The starting design is a nanobody modelled against a thioesterase domain-containing protein from Vanrija, which it meets mainly through CDR1 and CDR2. All structures and binding effects described here are computed, not measured.

Target: MSQQATTADNEFLQRSIGTRGFGSNANITNKLIFVSHDPVPELNAKGGRTVPTPWKAVFAGKVTSDWCNPFGTMHGGCAAWLTDELTCSAVEFLSTPDWWGMPTPGGVSLNIDTTYYYAVPNGANLRIVVTIDRISGTLANVQAEFTDADSGLVYVIGKHIIAWRAAKKKSAKL

Starting nanobody: DVQLVESGGGLVQPGGSLRLSCAASESITRFFFMAWYRQGPGEQRELVAVINRHGETSYADSVKGRFTISRDNAKNMVYLLMSNLRPEDTAVYYCNRGGQGPWGQGTQVTVSS

Computed backbone of the complex, before any changes:
């Protein structure tokens, strides 16, 4: 049931990662492709989504020297940053006007945990599967699995606990 | 930064209609949310309507059923169709990418007899 990501989905990804923050200068813009995602559920009665879990989005990219230490393997911090960025992008992609979006699209991090099984060589073709294992109105548990697209070797598993603060009670005006 | 230029405001009688326009200097598909805000005299800026890239919308309770937010990605425009206007809708209206600055000059809507 996964759907191929559209040109507009890729524009969202590139602008999300390329116009914001710490990693915009890491030369990652245009090096990642949004490949596919599970269906976006319809709005529920509360103005959010009831997300069937696991819910997946797939990204791809080729490792470049800008992501690596001088010895030719991807920096562990780069993998952690990609975990943060891509898991947040997946949740933002599901957001609604009332849930997981404004004012903090993609939430705030409570924990980022990366486990490194094998060094990722410069030039590796990565497949990064983001899986939302659980999401509620205020918390999400999201995983990123970094595999070699050619061999299937699992390089890194990143985990992210994302939170949203409870919205202020609305009076008549915001 | 993106520049957002609001237009279409004016003086209108109670019960009337106006269509506000927001022209963006960059593709609006870049932003996951687009929104209209308003600020009356001496009041805080308040969120009026939101649309996301999927076309899903949300409205302040005070305008539900009377206002419609829409977007036209090909023309790079966001719109607010306001109908059945009331004097309390009098405000400067602003288009924004979900509350992130900078803000434009806005467009004045005045509803009076």
């Amino acid at each position: 049931m996964s759907q191929q990501a559209t040109t507009a989905d890729n524009e969202f990804l590139q602008r999300s990662i390329g116009t914001r923050g710490f990693g915009s200068n890491a030369n990652i813009t245009n090096k990642l492709i949004f490949v596919s995602h599970d269906p976006v559920p319809e709005l529920n009665a509360k103005g959010g989504r009831t997300v069937p879990t696991p819910w997946k989005a797939v990204f791809a990219g080729k490792v470049t020297s800008d992501w690596c230490n001088p010895f030719g393997t991807m920096h562990g911090g780069c993998a952690a940053w990609l975990t943060d960025e891509l898991t947040c992008s997946a949740v933002e992609f599901l957001s609604t006007p009332d849930w997981w979006g404004m004012p903090t699209p993609g939430g705030v991090s409570l924990n980022i945990d990366t486990t490194y099984y094998y060094a990722v060589p410069n030039g590796a073709n990565l497949r990064i599967v983001v899986t939302i294992d659980r999401i509620s109105g205020t918390l999400a548990n999201v995983q990123a699995e970094f595999t070699d697209a050619d061999s299937g070797l699992v390089y890194v598993i990143g985990k992210h606990i994302i939170a949203w603060r409870a919205a202020k009670k609305k009076s008549a005006k915001l | 930064d993106v520049q957002l230029v609001e237009s279409g405001g004016g003086l209108v009688q109670p019960g009337g209609s106006l269509r506000l326009s927001c022209a963006a200097s960059e593709s609006i598909t870049r932003f996951f949310f687009m929104a209209w805000y308003r600020q009356g005299p001496g009041e805080q800026r308040e969120l009026v309507a939101v649309i996301n890239r999927h076309g899903e919308t949300s409205y302040a309770d005070s305008v539900k059923g009377r206002f419609t937010i829409s977007r036209d990605n090909a023309k790079n425009m966001v719109y607010l169709l306001m109908s059945n206007l009331r004097p309390e809708d009098t405000a400067v209206y602003y288009c924004n990418r979900g509350g992130q600055g900078p803000w434009g000059q806005g467009t004045q809507v005045t509803v009076s007899s």

Numbering runs sequentially along each chain, without an antibody scheme. In CDR1, Thr29 and Arg30 face the target's helical Glu11 and Arg15, while Phe32 rests against target Phe12, Glu92 and Phe93. Binder Phe33, Leu47 and Val50 cover the target loop carrying Pro97 and Met102. In CDR2, Asn52 and His54 hydrogen-bond to the target backbone, and Arg53 and Glu56 pair with target Asp9 and Arg49. This design is the first reference, and each round mutates whichever design leads so far.

The first round combines H54L, E56D and S58K in CDR2: a probable large impairment. The original residues bond to the target's Phe93 backbone, Arg49 and Asp98, respectively. The variant cannot be placed reliably, so which loss matters is unknown.

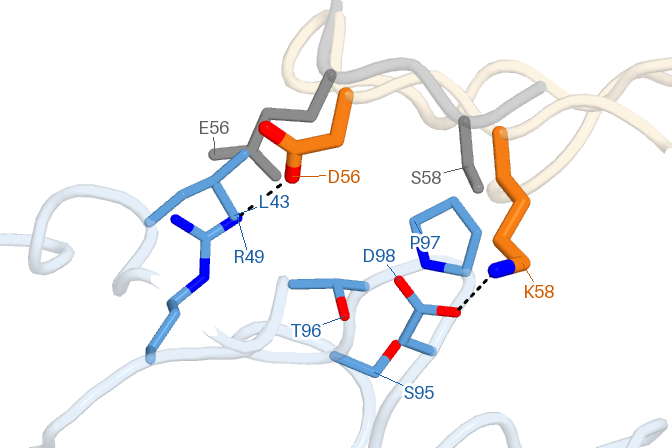
E56D and S58K near target Leu43, Arg49, Pro97 and Asp98, with old side chains gray, new ones orange and target residues blue. Only one of the repeated predictions is pictured each time, with dashes for its possible hydrogen bonds; the text counts only contacts that most of the models share.

The F33Y, R53L variant is thought to be better able to bind the target. Tyr33 keeps the ring's loop contacts, reaches target Pro105, and adds hydrogen bonds to target Ser95 and the Thr96 backbone. Leu53 gives up arginine's bonds and only grazes the target. The new hydroxyl plausibly outweighs that loss, though neither mutation is tested alone. Both enter the reference.

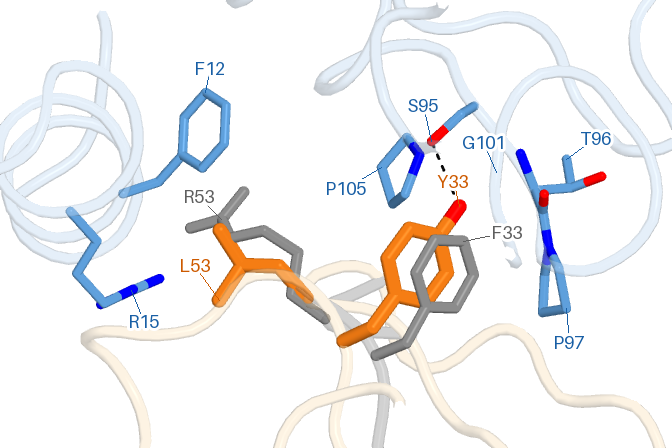
F33Y and R53L with target Phe12, Ser95, Thr96, Pro97 and Pro105.

With E26F, S58T and G98D, the binder is predicted to be much weaker than the reference. Thr58 stays against target Pro97 but loses the hydrogen bond to target Asp98, and Tyr33 slips off target Pro105. Binder positions 26 and 98 have little contact before or after, so the contacts account poorly for so large a drop.

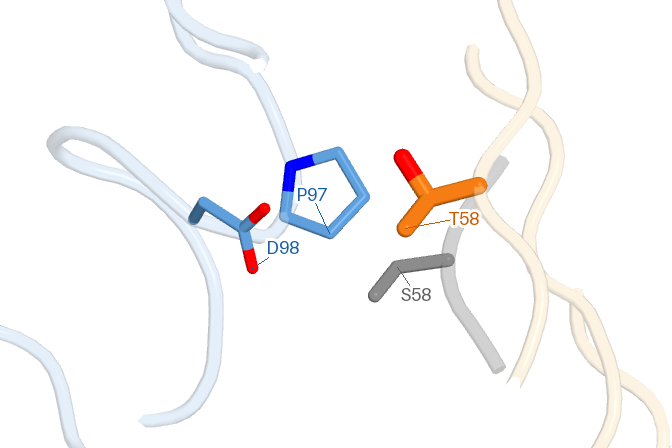
S58T beside target Pro97 and Asp98.

Together, T29S, H54R and G55N are predicted to benefit binding. Ser29 preserves the hydrogen bond to target Glu11, and Asn55 stays out of contact. Like histidine, Arg54 touches target Val40 and bonds to the Phe93 backbone, but it brings positive charge near target Arg49. Asn52 also loses its backbone bond to target Ser95. The contacts do not explain the gain, and all three mutations are carried forward.

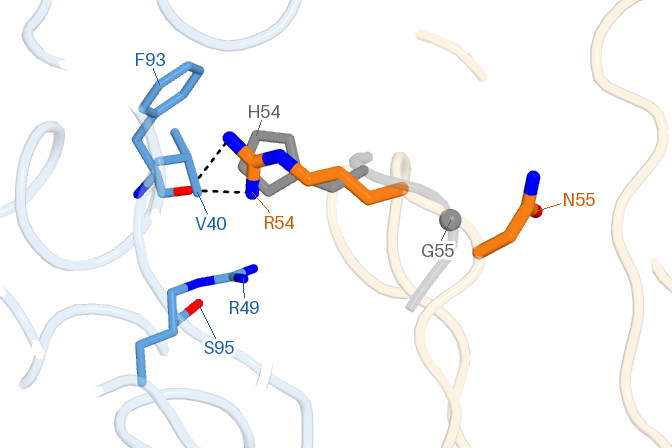
H54R and G55N near target Val40, Arg49, Phe93 and Ser95.

Next, Y33W with E56D yields a much worse predicted binder than the reference. Trp33 covers the same loop residues but trades tyrosine's two hydrogen bonds for one to target Glu92. The shorter Asp56 keeps the salt bridge to target Arg49 while moving from target Leu43 to Thr96. Ring character and charge survive, which suggests that exact geometry matters.

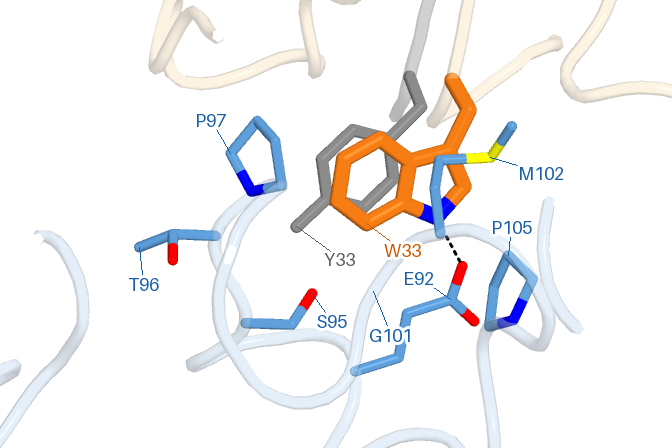
Y33W among target Glu92, Ser95, Thr96, Pro97 and Met102.

E26S, S29M and S58G probably leave the binder holding the target far less tightly. Ser26 loses a faint contact with target Arg15. Met29 bonds to that arginine through its backbone but abandons target Glu11, and Gly58 has no hydroxyl for target Asp98. Binder Phe32 and Arg54 also lose packing. The two serine hydroxyls may help hold the loops in place.

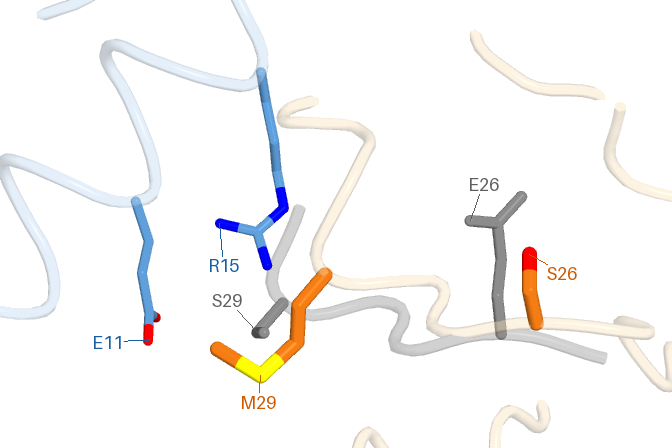
S29M and E26S near target Glu11 and Arg15.

R30S, F31Y and L53I make a probable improvement. Arg30 had placed one positive charge beside another, target Arg15. Ser30 instead hydrogen-bonds to that residue and nestles against it and target Glu11. Tyr31 leans on the same arginine as phenylalanine did, and Ile53 has no lasting contact. Replacing repulsion with a hydrogen bond is the likeliest explanation. This variant becomes the reference.

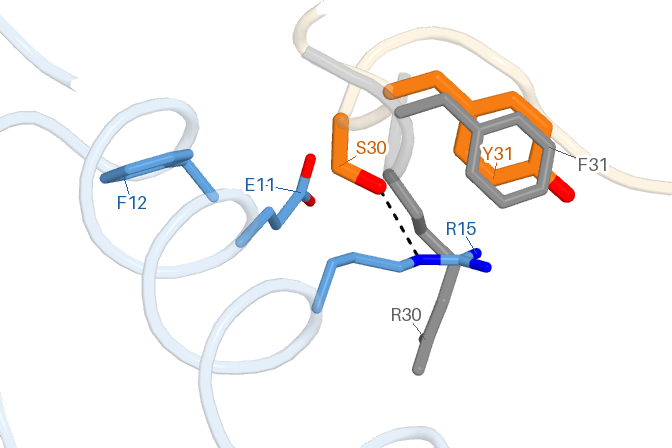
R30S and F31Y with target Glu11, Phe12 and Arg15.

The R54Y, T57A variant is expected to be less able to bind. Tyr54 retains the contacts with target Val40 and Phe93 and lies against target Arg49 without charge repulsion. Position 57 only brushes target Pro97 either way, while binder Leu47 loses target Met102. Removing a like charge is therefore no guarantee of a gain.

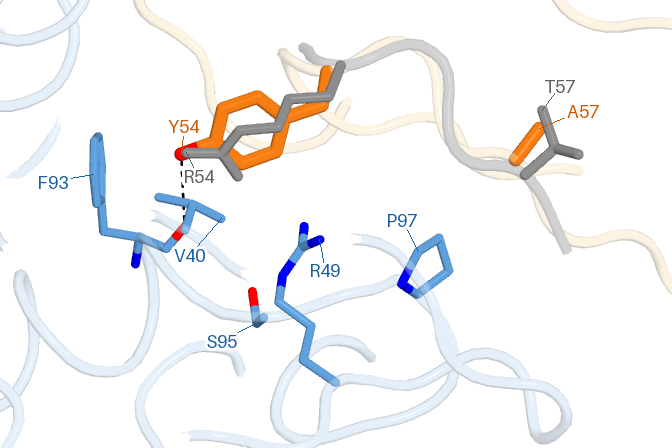
R54Y and T57A near target Val40, Arg49, Phe93 and Pro97.

Carrying E26I, S30I and F32V, the binder is modelled as weaker than the reference. Ile26 forfeits the salt bridge that Glu26 now makes with target Arg15, and Ile30 bonds to that arginine only through its backbone. Val32 picks up target Arg15 and Ser16 but loses Phe93. New hydrophobic contacts apparently fail to repay the missing polar partners and ring.

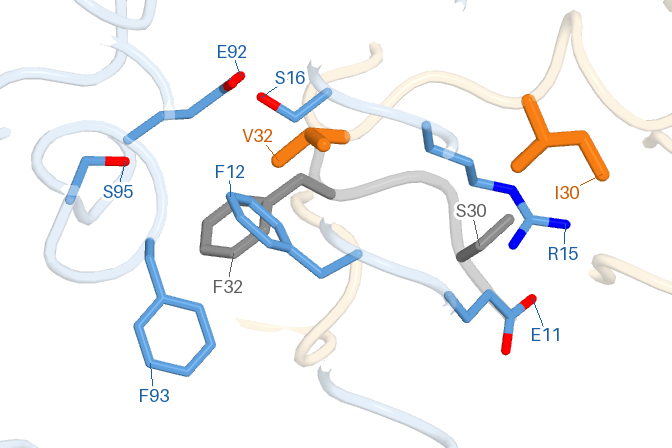
F32V and S30I with target Glu11, Phe12, Arg15, Ser16 and Phe93.

Applied to the reference, S30A and Y33F are predicted to be detrimental. Each removes just a hydroxyl. Ala30 keeps target Glu11 but releases Arg15, while Phe33 loses the bonds to target Ser95 and Thr96 and the contact with Pro105. This supports the value of the hydroxyls as a pair, without separating their shares.

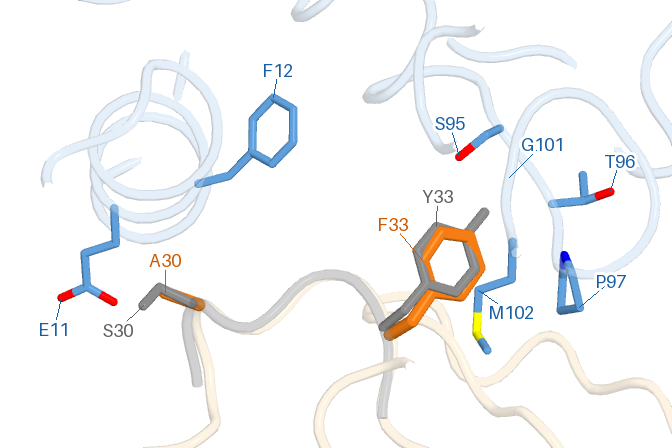
Y33F and S30A near target Glu11, Ser95, Thr96 and Pro97.

F32V, N52S and G98A give a far worse binder in the model. Val32 again misses target Phe93. Ser52 touches target Pro97 in place of asparagine's bond to the Ser95 backbone, perhaps because it is too short to reach. In CDR3, Ala98 adds contact with target Met102, apparently too little to compensate.

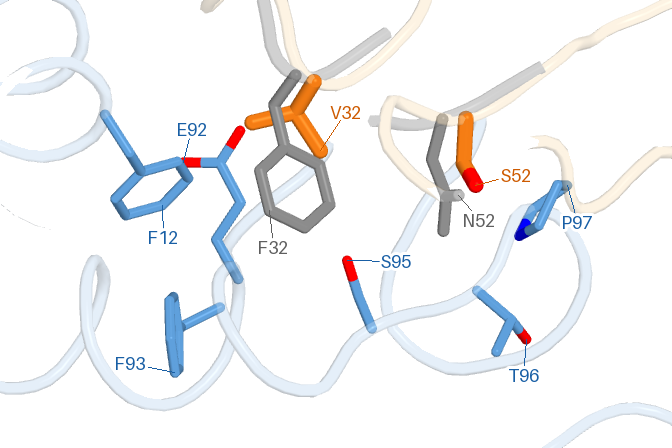
F32V and N52S with target Phe12, Phe93, Ser95 and Pro97.

Y31F, S58T and P102S probably loosen binding. Phe31 still lies on target Arg15, Thr58 this time keeps the bond to target Asp98, and binder position 102 remains away from the target. The contacts offer no explanation for the decline.

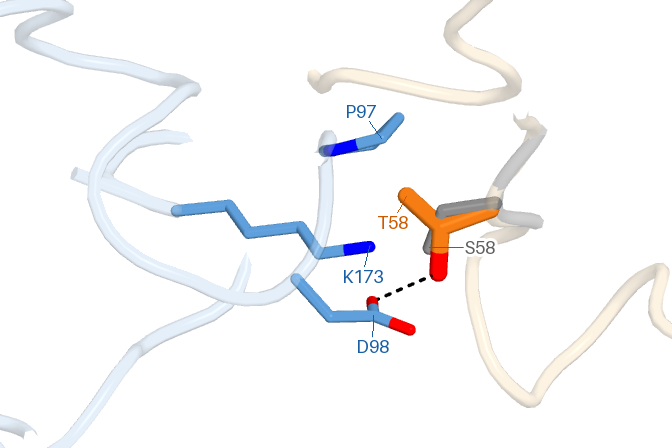
S58T with target Pro97, Asp98 and Lys173.

Y31N, N52M and R54V amount to a probable severe impairment. They remove a ring lying on target Arg15 and put nonpolar side chains where bonds formed to the target backbone at Ser95 and Phe93. No dependable pose emerges, so new contacts cannot be assigned.

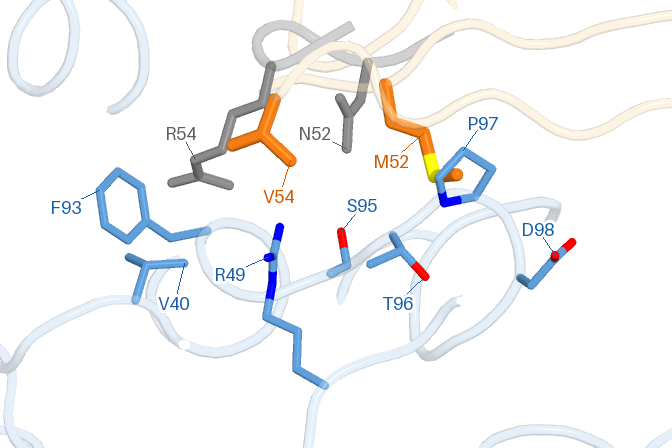
R54V and N52M, laid onto the reference pose, near target Val40, Phe93 and Ser95.

The Y31F, R54L, T57A variant is thought to be far less able to bind, and its position on the target is uncertain. Y31F and T57A each appeared in milder setbacks. Suspicion thus falls on Leu54, whose side chain cannot hydrogen-bond to target Phe93, though it is not tested alone.

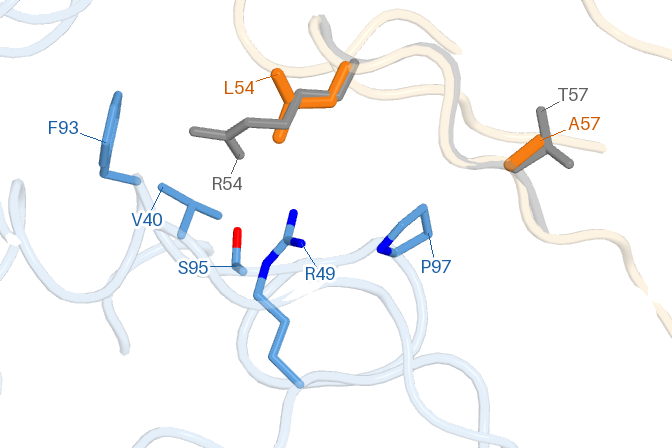
R54L and T57A near target Val40, Arg49, Phe93 and Pro97.

With S30Y, F32N and Y33T, predicted binding is much weaker than in the reference. Tyr30 touches target Arg15 without serine's hydrogen bond, and Asn32 scarcely reaches target Phe12 and Glu92. Thr33 trades tyrosine's broad contacts for target Met102 alone. The pose shifts, with binder Leu47 and Val50 sliding from target Met102 to Pro103, suggesting that the two original rings seat the nanobody.

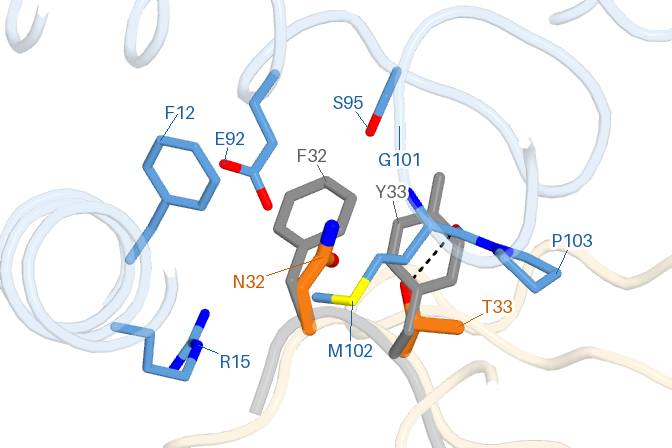
Y33T and F32N with target Phe12, Glu92, Met102 and Pro103.

F32K, Y33T and P102Q are predicted to be highly detrimental. Lys32 gains a salt bridge to target Glu92 but loses Phe93, Thr33 again holds only target Met102, and binder Gln102 makes no lasting contact. The pose moves and Glu26 parts from target Arg15. One new ion pair seems a poor substitute for two rings.

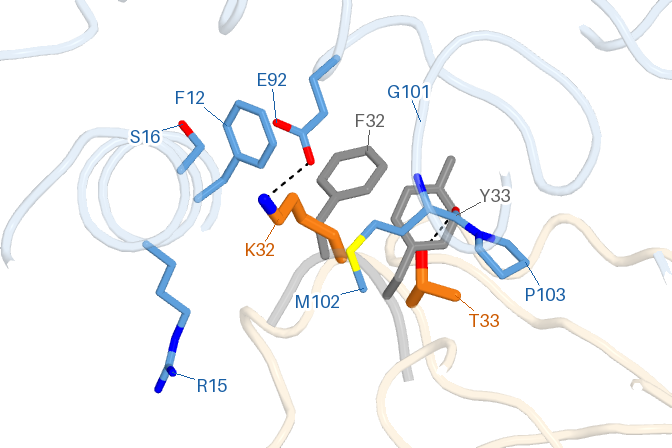
Y33T and F32K with target Phe12, Glu92, Met102 and Pro103.

S30R, N52F and G98A produce a far worse computed binder, with no trustworthy pose. Arg30 restores the positive charge that once faced target Arg15, and Phe52 puts a bulky ring where asparagine bonded to target Ser95. Either could contribute, as could Ala98, which replaces a glycine skimming target Met102.

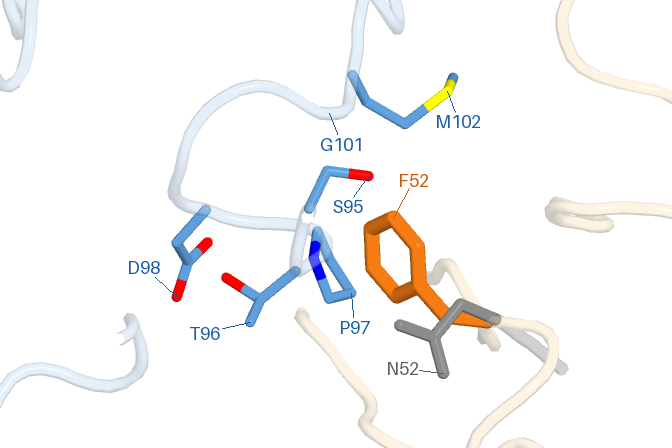
N52F, laid onto the reference pose, near target Ser95, Thr96 and Pro97.

Y33H, R54M and S58H probably weaken binding greatly. They replace three hydrogen-bonding residues that engage target Ser95 and Thr96, Phe93, and Asp98. Histidine can form such bonds too, but with a different reach. The variant finds no convincing placement, leaving the cause unresolved.

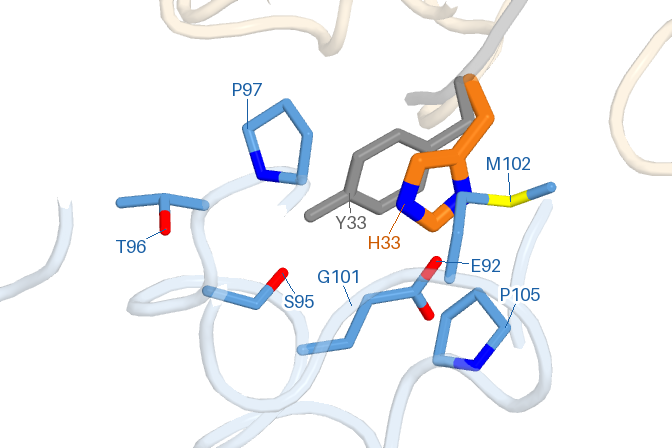
Y33H, laid onto the reference pose, among target Ser95, Thr96, Pro97 and Met102.

The best design overall is the reference established in the seventh round. It differs from the start by T29S, R30S, F31Y, F33Y, R53I, H54R and G55N, and is predicted to bind far better, through a confidently modelled interface.

Final nanobody: DVQLVESGGGLVQPGGSLRLSCAASESISSYFYMAWYRQGPGEQRELVAVINIRNETSYADSVKGRFTISRDNAKNMVYLLMSNLRPEDTAVYYCNRGGQGPWGQGTQVTVSS

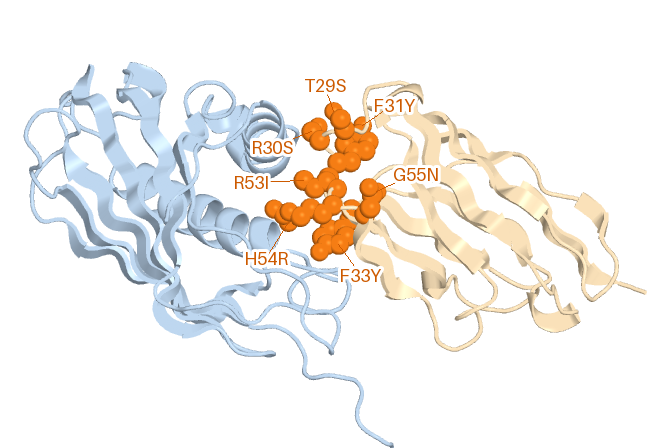
The whole final complex, with the target pale blue, the binder pale orange and side chains that differ from the start as orange spheres.

For this target, the predictions favor an aromatic core edged with well-placed polar groups. Binder Phe32 meets target Phe12 and Phe93, while Tyr33 both covers and hydrogen-bonds to the target loop beginning at Ser95, supported by binder Leu47 and Val50 on target Met102. Target Glu11 suits a small hydroxyl at binder position 29, and target Arg15 suits serine at 30, a ring at 31 and glutamate at 26. In CDR2, the preferred set is Asn52 and Arg54 for the target backbone, Glu56 for target Arg49 and Ser58 for target Asp98, while position 53 needs no firm contact.

The models argue against arginine at binder position 30, losing the ring at 32, replacing Tyr33, and nonpolar side chains at 52 or 54. Even the conservative E56D and S58T appear only in variants that fare worse. Because every round changes several residues, these preferences are inferences from combinations.